Engineer: A tyrosine on one of the target's helices sits among the antibody's heavy-chain loops. The target is a bacterial type II secretion system protein GspE N-terminal domain-containing protein, and the binder is an Fv.

Target sequence: MKKSASKNSKEPKQSGDSSENKTLLGQILVELGYITIYQLDEALQIQREDNAKGLEQKALGQILLELGYCGPNQLIRGIQVQSEYRKVAPSED

Starting Fv: VH: QVQLQQSGPRLVRPSQTLSLTCAISGDSISTSNIPWNWIRQSPSRGLEWLGYTLYYKGFHNDYAVSVKSRITVNPDTSRNQFTLQLNSVTPEDTALYYCARDGGDNTLGYWGQGTLVTVSS VL: QSALTQPASVSGSPGQSITISCTGTSSDVGDLADISWYQQHPDKAPKVLLYYDSYRPSGVSSRFSGSKSGNTASLTISGLQAEDQADYHCSSKGRGARYVFGGGTKLTVL

Computed backbone of the complex, before any changes:
């Protein structure tokens, strides 16, 4: 019997951020080689500056696409890897 | 409008250094996170990416594995240009050389006119 | 190992459609890559024709279209015209903004 899991539930997060750091999309894209660390730093700076000005905060992937730093297929792969890391990371194993 | 103008010698002897210059107008070599590339083209290998220089809090370079031990790309901000230096050339380095700027969206959007370099004794 | 495979030549008559293939790995061509196509006339530098597999830059005719299935990308030119006679190159941009190219395809319009 497949258990239907609600994504809306407030599951407590484990302490220690090491597994969450591994699931950051920007780090994953750099590790896959799809963007450089310089491109990531610029995109994150734009995101932080937009938030500080009260502008609409765009997702990191959207900023990277608008800058032309990675392609849509590369972004989709990064998101897929991120999703797999999140399924594993909360279990400590 | 971005334009790239190449210069340099067209004949180089084996074991010497190939040196080409790409002058930039309509843009700055220090424009943030814009790679400035060298590409070559030959009948046997087609188009081959060689390397780039880019500016982001200083200049950073990357090179193709096939030439990494022999290549340097040098930016020159005062002249708004960049050079290719390829050491220890052999006849296999005979090719049509292009400089090119990234156009975004995983493309090389701006190209120089090309320089045919012959390596022979 | 990163070479993309293209046919060396293709030919067609005015008004016909032709397709040029570009085959490689999943990371160079397939679902992990974003393919660009360049058109190169004799004695000219390459010019961007398509990017992200199928997007056309402003000013590129809708006669040029791109598609991808598995690890093969395809450039299709419909309504072939004499000025389409050129070399065509596929490309992807992999790790760290490093470009890889196919060997090129010479299109002859008969």
């Amino acid at each position: 019997m497949k258990k239907s899991a609600s994504k809306n539930s407030k599951e407590p997060k484990q302490s220690g951020d090491s597994s969450e750091n591994k699931t950051l999309l920007g780090q994953i894209l750099v590790e896959l080689g799809y963007i450089t660390i310089y491109q990531l730093d610029e995109a994150l700076q734009i995101q932080r500056e937009d938030n500080a000005k009260g502008l609409e905060q765009k997702a990191l992937g959207q900023i990277l696409l608008e800058l032309g730093y990675c392609g849509p297929n590369q972004l989709i792969r990064g998101i897929q890897v991120q999703s797999e890391y999140r399924k594993v990371a909360p279990s400590e194993d | 409008q971005v334009q790239l103008q190449q210069s340099g010698p067209r004949l180089v002897r084996p074991s010497q250094t190939l040196s080409l210059t790409c002058a930039i107008s309509g843009d700055s070599i220090s424009t943030s996170n814009i790679p400035w590339n060298w590409i070559r083209q030959s009948p046997s290998r087609g188009l081959e990416w060689l390397g780039y220089t880019l500016y982001y809090k200083g200049f950073h370079n990357d090179y193709a594995v096939s030439v990494k031990s022999r290549i340097t790309v040098n930016p020159d901000t005062s002249r708004n240009q960049f050079t290719l230096q390829l050491n220890s050339v052999t006849p296999e380095d005979t090719a049509l050389y292009y400089c090119a700027r990234d156009g975004g969206d995983n493309t090389l959007g701006y190209w120089g006119q090309g320089t045919l370099v012959t390596v022979s004794s | 190992q990163s070479a993309l495979t293209q046919p060396a030549s293709v030919s067609g008559s005015p008004g016909q459609s032709i397709t040029i293939s570009c085959t490689g790995t999943s990371s160079d061509v397939g679902d992990l890559a974003d393919i660009s196509w360049y058109q190169q006339h004799p004695d000219k530098a390459p010019k961007v024709l398509l990017y992200y597999d199928s997007y056309r830059p402003s000013g590129v005719s809708s006669r040029f279209s791109g598609s991808k299935s598995g690890n093969t990308a395809s450039l299709t030119i419909s309504g072939l015209q004499a000025e389409d006679q050129a070399d065509y190159h596929c490309s992807s941009k992999g790790r760290g903004a490093r470009y890889v190219f196919g060997g090129g395809t010479k299109l002859t319009v008969l």

How do they meet?

Analyst: All structures and outcomes here come from prediction, and none is measured. With each chain numbered sequentially, that tyrosine is target Y38, contacted by heavy N33, Y56 and H60. Nearby, heavy K57 forms a salt bridge with target D41. The light chain covers target G71, P72, N73, Q74 and R77, and reaches the backbone of target G33.

Engineer: What does light L32Y do in CDR-L1?

Analyst: The modelled interface improves, making this mutant the current lead. Leucine rests against target R77. Tyrosine keeps that contact and extends to target Q80, adding packing and a hydrogen bond. Its length and hydroxyl probably suit this polar stretch of helix.

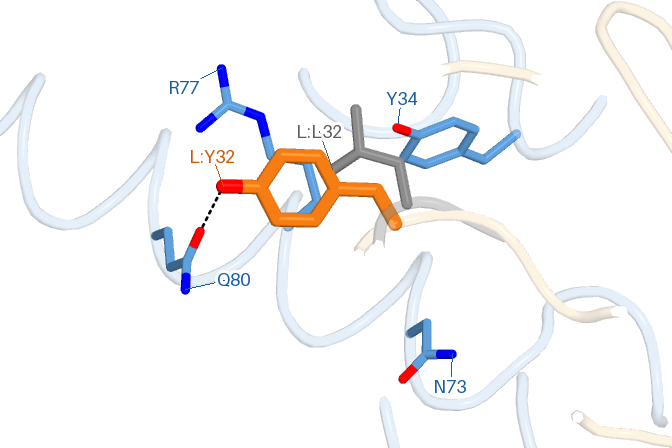
Light L32Y is shown with the old side chain gray, the new one orange, and target Y34, N73, R77 and Q80 blue. Here and below, any dashes link polar atoms that lie close in one sampled model; the text goes by what most predictions agree on, which may be fewer bonds.

Engineer: And light R95W, in CDR-L3?

Analyst: It comes out about level, so the lead stays. Arginine only grazes target E31, L32 and G33, whereas tryptophan lies against them, but the added packing brings no evident benefit.

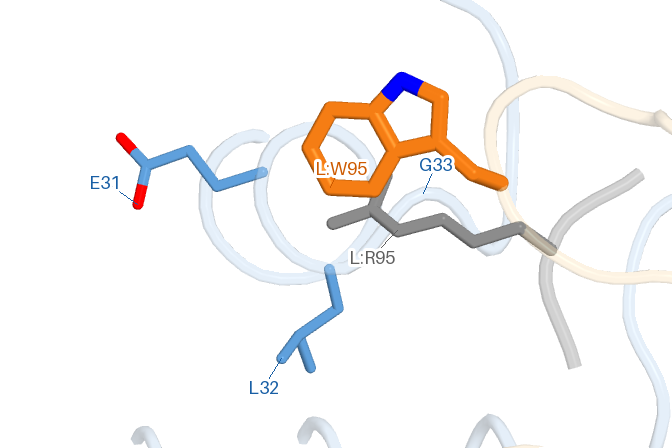
Light R95W is shown with target E31, L32 and G33.

Engineer: What about heavy N106T with light G96N?

Analyst: The score is essentially unchanged, and neither is kept. In CDR-H3, heavy T106 trades asparagine's hydrogen bond to target Q74 for packing against target C70. Light N96 retains glycine's bond to target G33, which runs between backbones and needs no side-chain atoms.

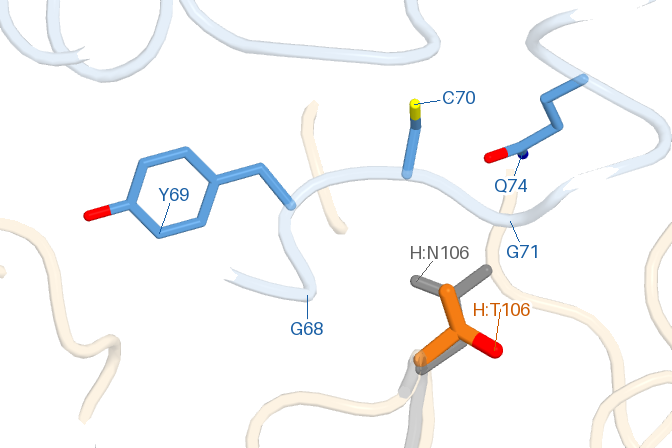
Heavy N106T appears with target C70, Q74 and their neighbours.

Engineer: How does light Y52L/G94Y fare?

Analyst: It roughly ties with the lead, which stands. In CDR-L2, light Y52 covers target G71 and P72, while leucine covers only P72. Light position 94 barely reaches the target as either glycine or tyrosine, though light R95 gains a backbone bond to target G33. Small gains and losses may cancel.

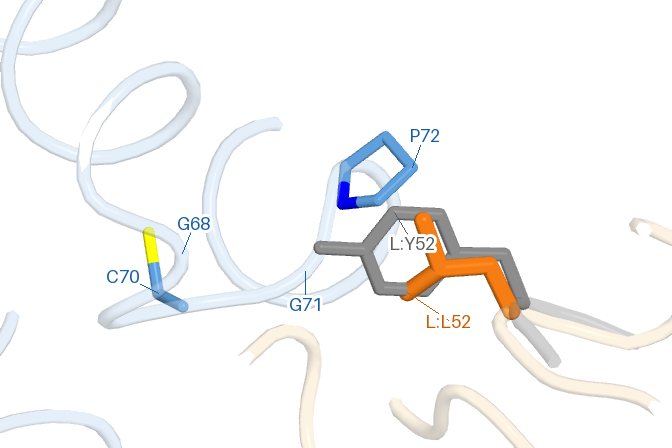
Light Y52L is drawn with target G68, C70, G71 and P72.

Engineer: And light A33H/Y52S?

Analyst: The modelled interface deteriorates, and the pair is dropped. Histidine loses alanine's backbone hydrogen bond to target N73, and serine merely brushes target G71 and P72, where the tyrosine packs. The pose shifts: light Y32 loses its bond to target Q80, and light D34 loses its hold on target G71 and the N73 backbone. Either substitution could be responsible.

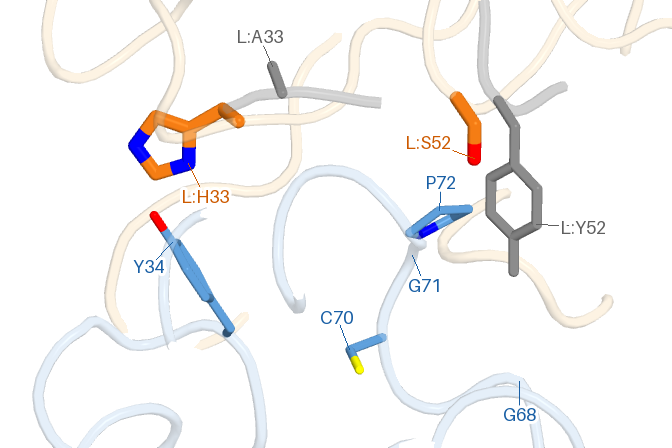
Light A33H/Y52S is shown with target Y34, G68, C70, G71 and P72.

Engineer: What happens with heavy N33Y and light D34H?

Analyst: That mutant comes out far behind in the prediction. In the lead, heavy N33 of CDR-H1 nestles against target Y38, Q39 and Y69, hydrogen bonding to the Y38 backbone and to target E42. Light D34 bonds to target N73 and the backbone of N73 and Q74. The mutant cannot be placed reliably, so its contacts are unknown. Rings may fit poorly where these short polar side chains sit.

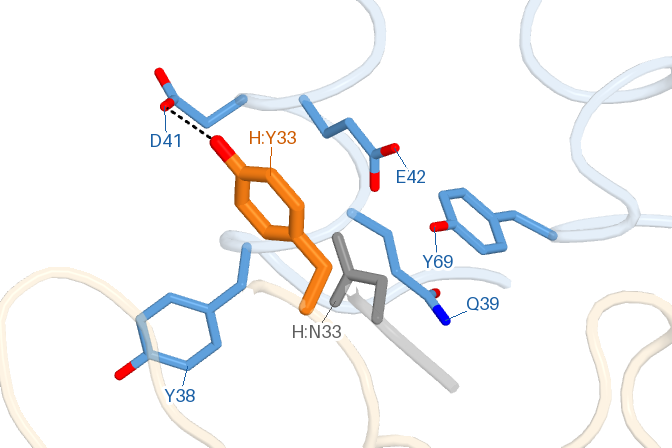
Heavy N33Y appears with target Y38, Q39, D41, E42 and Y69.

Engineer: What about heavy N33I alone?

Analyst: It is inferior by the score. Isoleucine touches target Q39, E42 and Y69, but its hydrocarbon side chain cannot make asparagine's hydrogen bonds. Heavy Y56 also loses its packing against target E42. Filling the space is apparently not enough.

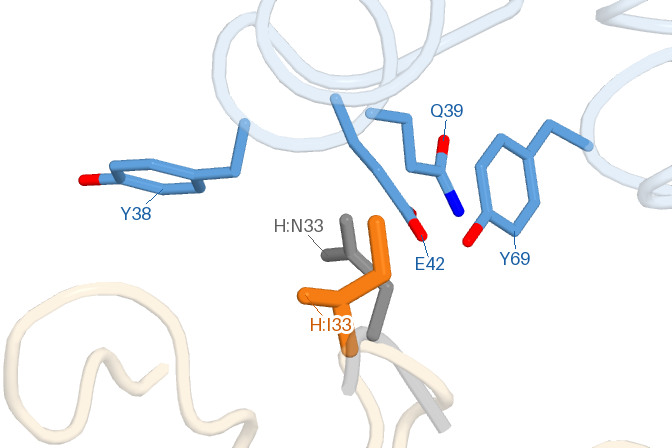
Heavy N33I is drawn with target Y38, Q39, E42 and Y69.

Engineer: And heavy Y52N with light D34S?

Analyst: This pair comes out behind. Heavy Y52 only skims target T36, while light D34 is closely bonded around target N73, and neither replacement holds a steady contact. Light Y32 and A33 also lose their hydrogen bonds, and light Y52 slips off target P72. Losing the aspartate seems the likelier cause, but it is not tested alone.

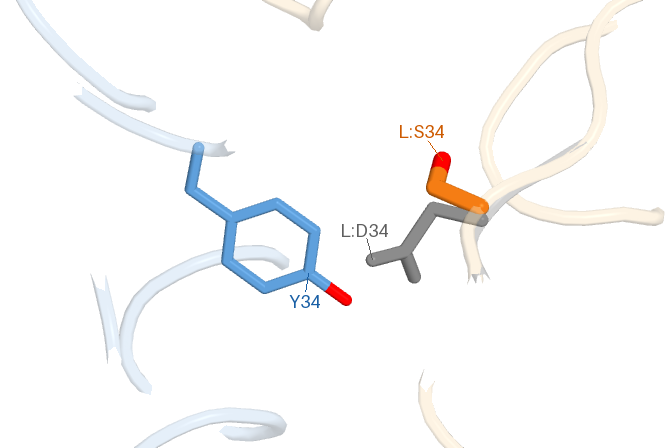
Light D34S is shown with target Y34, with the old binder laid onto the new pose.

Engineer: How does heavy N33D compare with the lead?

Analyst: The modelled interface deteriorates, so asparagine stays. Aspartate is nearly the same shape and still meets target Q39 and Y69, but it lacks the amide hydrogen-bond donor and puts a negative charge beside target E42. Together with the isoleucine result, this suggests the amide itself matters.

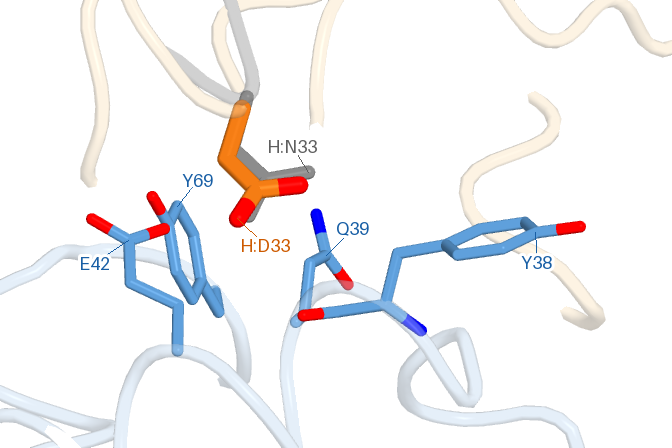
Heavy N33D appears with target Y38, Q39, E42 and Y69.

Engineer: What does light A33R/A97S do?

Analyst: The prediction hardly moves, and the lead is retained. Arginine preserves the backbone bond to target N73, and serine, like alanine, has only glancing contact near target T36. Heavy N106, light D34 and light K93 all lose hydrogen bonds to target Q74. The contacts do not explain why that costs so little.

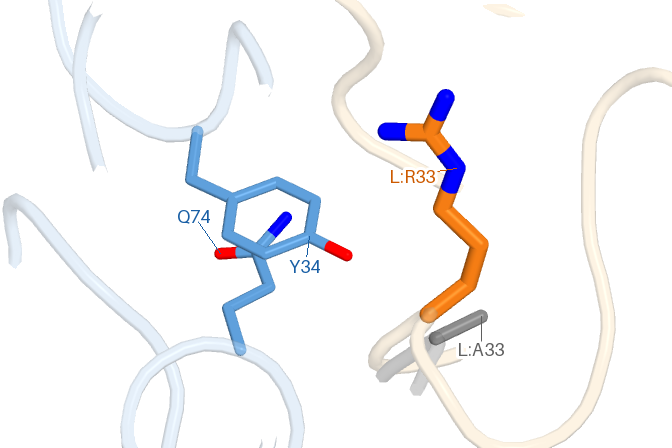
Light A33R is drawn with target Y34 and Q74.

Engineer: And heavy N33Y with light Y32R?

Analyst: It is far inferior by the score and is set aside. No trustworthy pose emerges to compare with heavy N33's bonds to target Y38 and E42, or light Y32's contacts with target R77 and Q80. Both mutants carrying heavy N33Y fare badly, which casts suspicion on it, though an arginine near target R77 could also be repelled.

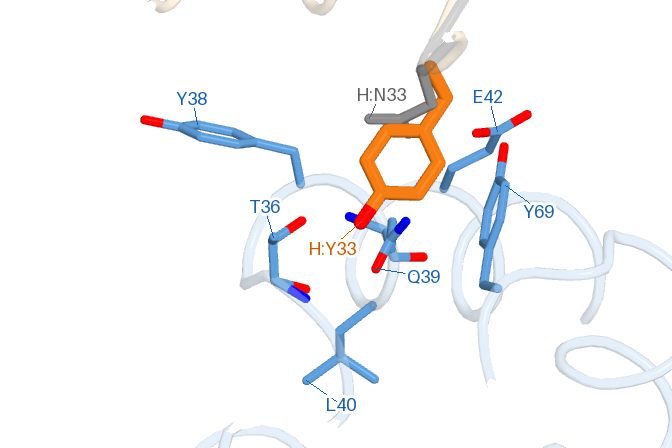
Heavy N33Y is shown with target Y38, Q39, E42 and Y69, with the mutant laid onto the earlier design's pose.

Engineer: What about heavy S32R/D105R?

Analyst: It comes out ahead in the prediction and becomes the current lead. Serine scarcely reaches target E42, whereas heavy R32 lies against it and forms a salt bridge. Heavy R105 makes a backbone-to-backbone bond with target G68, which the previous lead's aspartate only grazes. Positive charge plausibly suits this acidic side of the site, but the credit cannot be divided.

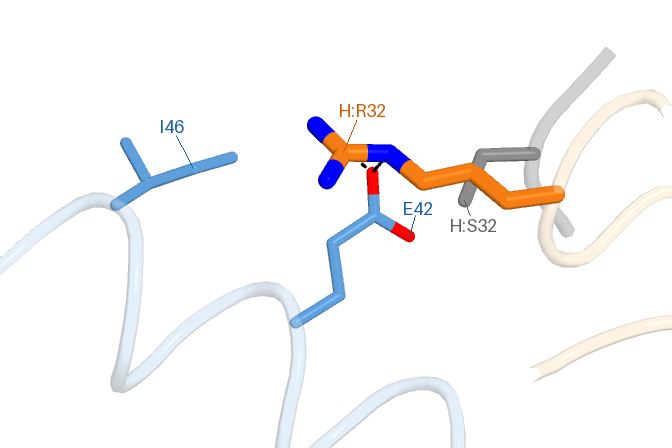
Heavy S32R appears with target E42 and I46.

Engineer: How does heavy N33W with light Y52D fare?

Analyst: The modelled interface deteriorates sharply, leaving no dependable pose. In the lead, heavy N33 bonds to target Y38 and E42, while light Y52 covers target G71 and P72 and bonds to the C70 backbone. Tryptophan may crowd the first patch, and aspartate may strip packing from the second. Neither is kept.

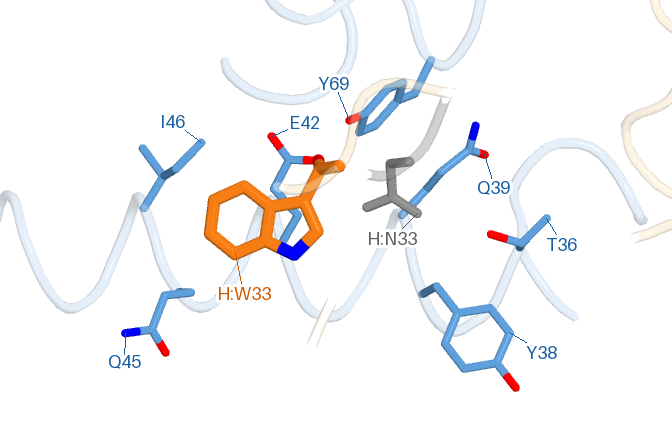
Heavy N33W is drawn with target Y38, Q39, E42, Y69 and nearby residues.

Engineer: And light A33N/R95E?

Analyst: This mutant is superior by the score and takes over as the current lead. Light N33 keeps the backbone bond to target N73 and adds packing and a hydrogen bond with target Q74. Light E95, like the arginine, barely meets the target. Light Y32 exchanges its bond to target Q80 for a backbone bond to target Y34, and light D34 gains packing against target P72. The contacts point toward the asparagine, although the charge reversal may contribute.

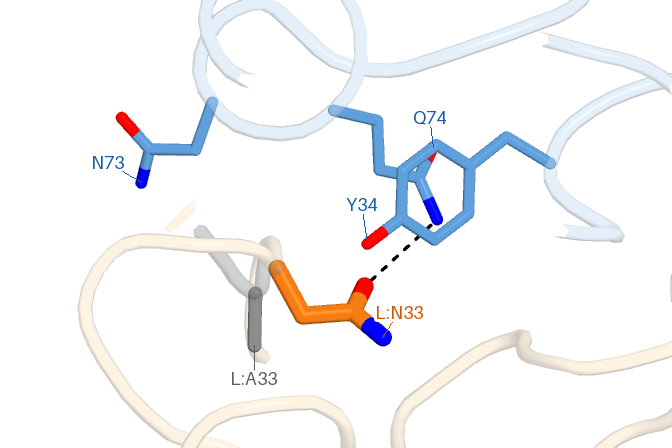
Light A33N is shown with target Y34, N73 and Q74.

Engineer: What does heavy S30T do?

Analyst: It finishes about even and is not carried forward. Neither serine nor threonine makes lasting contact with the target from this CDR-H1 position.

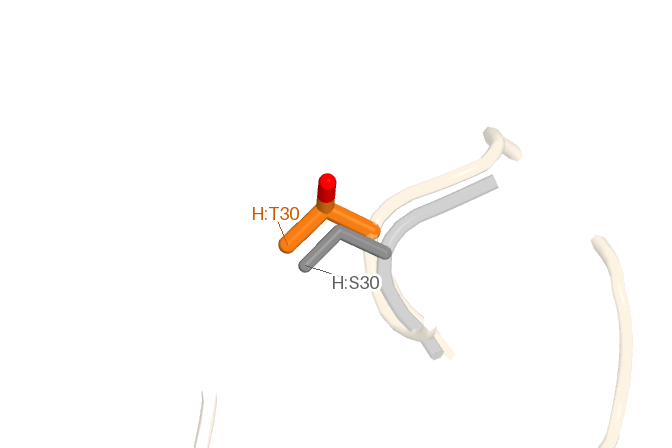
Heavy S30T is shown with no target residue close enough to draw.

Engineer: And heavy R105Q with light N33V?

Analyst: The pair falls behind in the prediction. Backbone bonds to target G68 and N73 survive, but valine loses asparagine's contacts with target Q74. Light Y32 switches its bond from target Y34 back to Q80, and heavy N33 gains packing against target Y69. Losing the light-chain amide may be the cause, as may removing the heavy-chain charge.

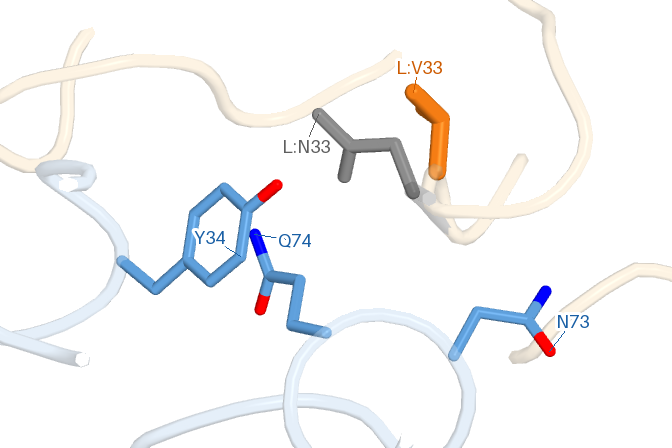
Light N33V appears with target Y34, N73 and Q74.

Engineer: Which design ranks highest overall?

Analyst: The one carrying heavy S32R/D105R and light L32Y/A33N/R95E. It comes out far ahead of the start, and its interface is predicted with moderate confidence.

Final Fv: VH: QVQLQQSGPRLVRPSQTLSLTCAISGDSISTRNIPWNWIRQSPSRGLEWLGYTLYYKGFHNDYAVSVKSRITVNPDTSRNQFTLQLNSVTPEDTALYYCARDGGRNTLGYWGQGTLVTVSS VL: QSALTQPASVSGSPGQSITISCTGTSSDVGDYNDISWYQQHPDKAPKVLLYYDSYRPSGVSSRFSGSKSGNTASLTISGLQAEDQADYHCSSKGEGARYVFGGGTKLTVL

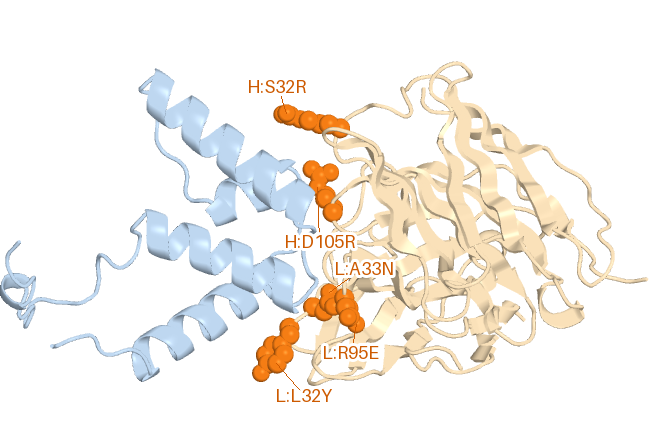
The whole final complex is shown with the target pale blue, the binder pale orange and the side chains that differ from the start as orange spheres.

Engineer: So what does this target want from a binder?

Analyst: The predictions favor a hold on two patches. At target Y38, D41 and E42, they favor a compact amide at heavy 33, with aromatic heavy Y56 and H60 and positive heavy K57 alongside, though those neighbours are never varied. Arginines at heavy 32 and 105 help as a pair.

From target G71 to Q80, they favor tyrosine at light 32 and, on evidence from paired substitutions, asparagine at light 33, aspartate at light 34, and a side chain at light 52 that can cover target P72, such as tyrosine or leucine.

They disfavor hydrophobic or acidic replacements at heavy 33, and probably large rings there, along with changes that loosen the light chain's bonds around target N73. Extra bulk in CDR-L3 brings no predicted gain.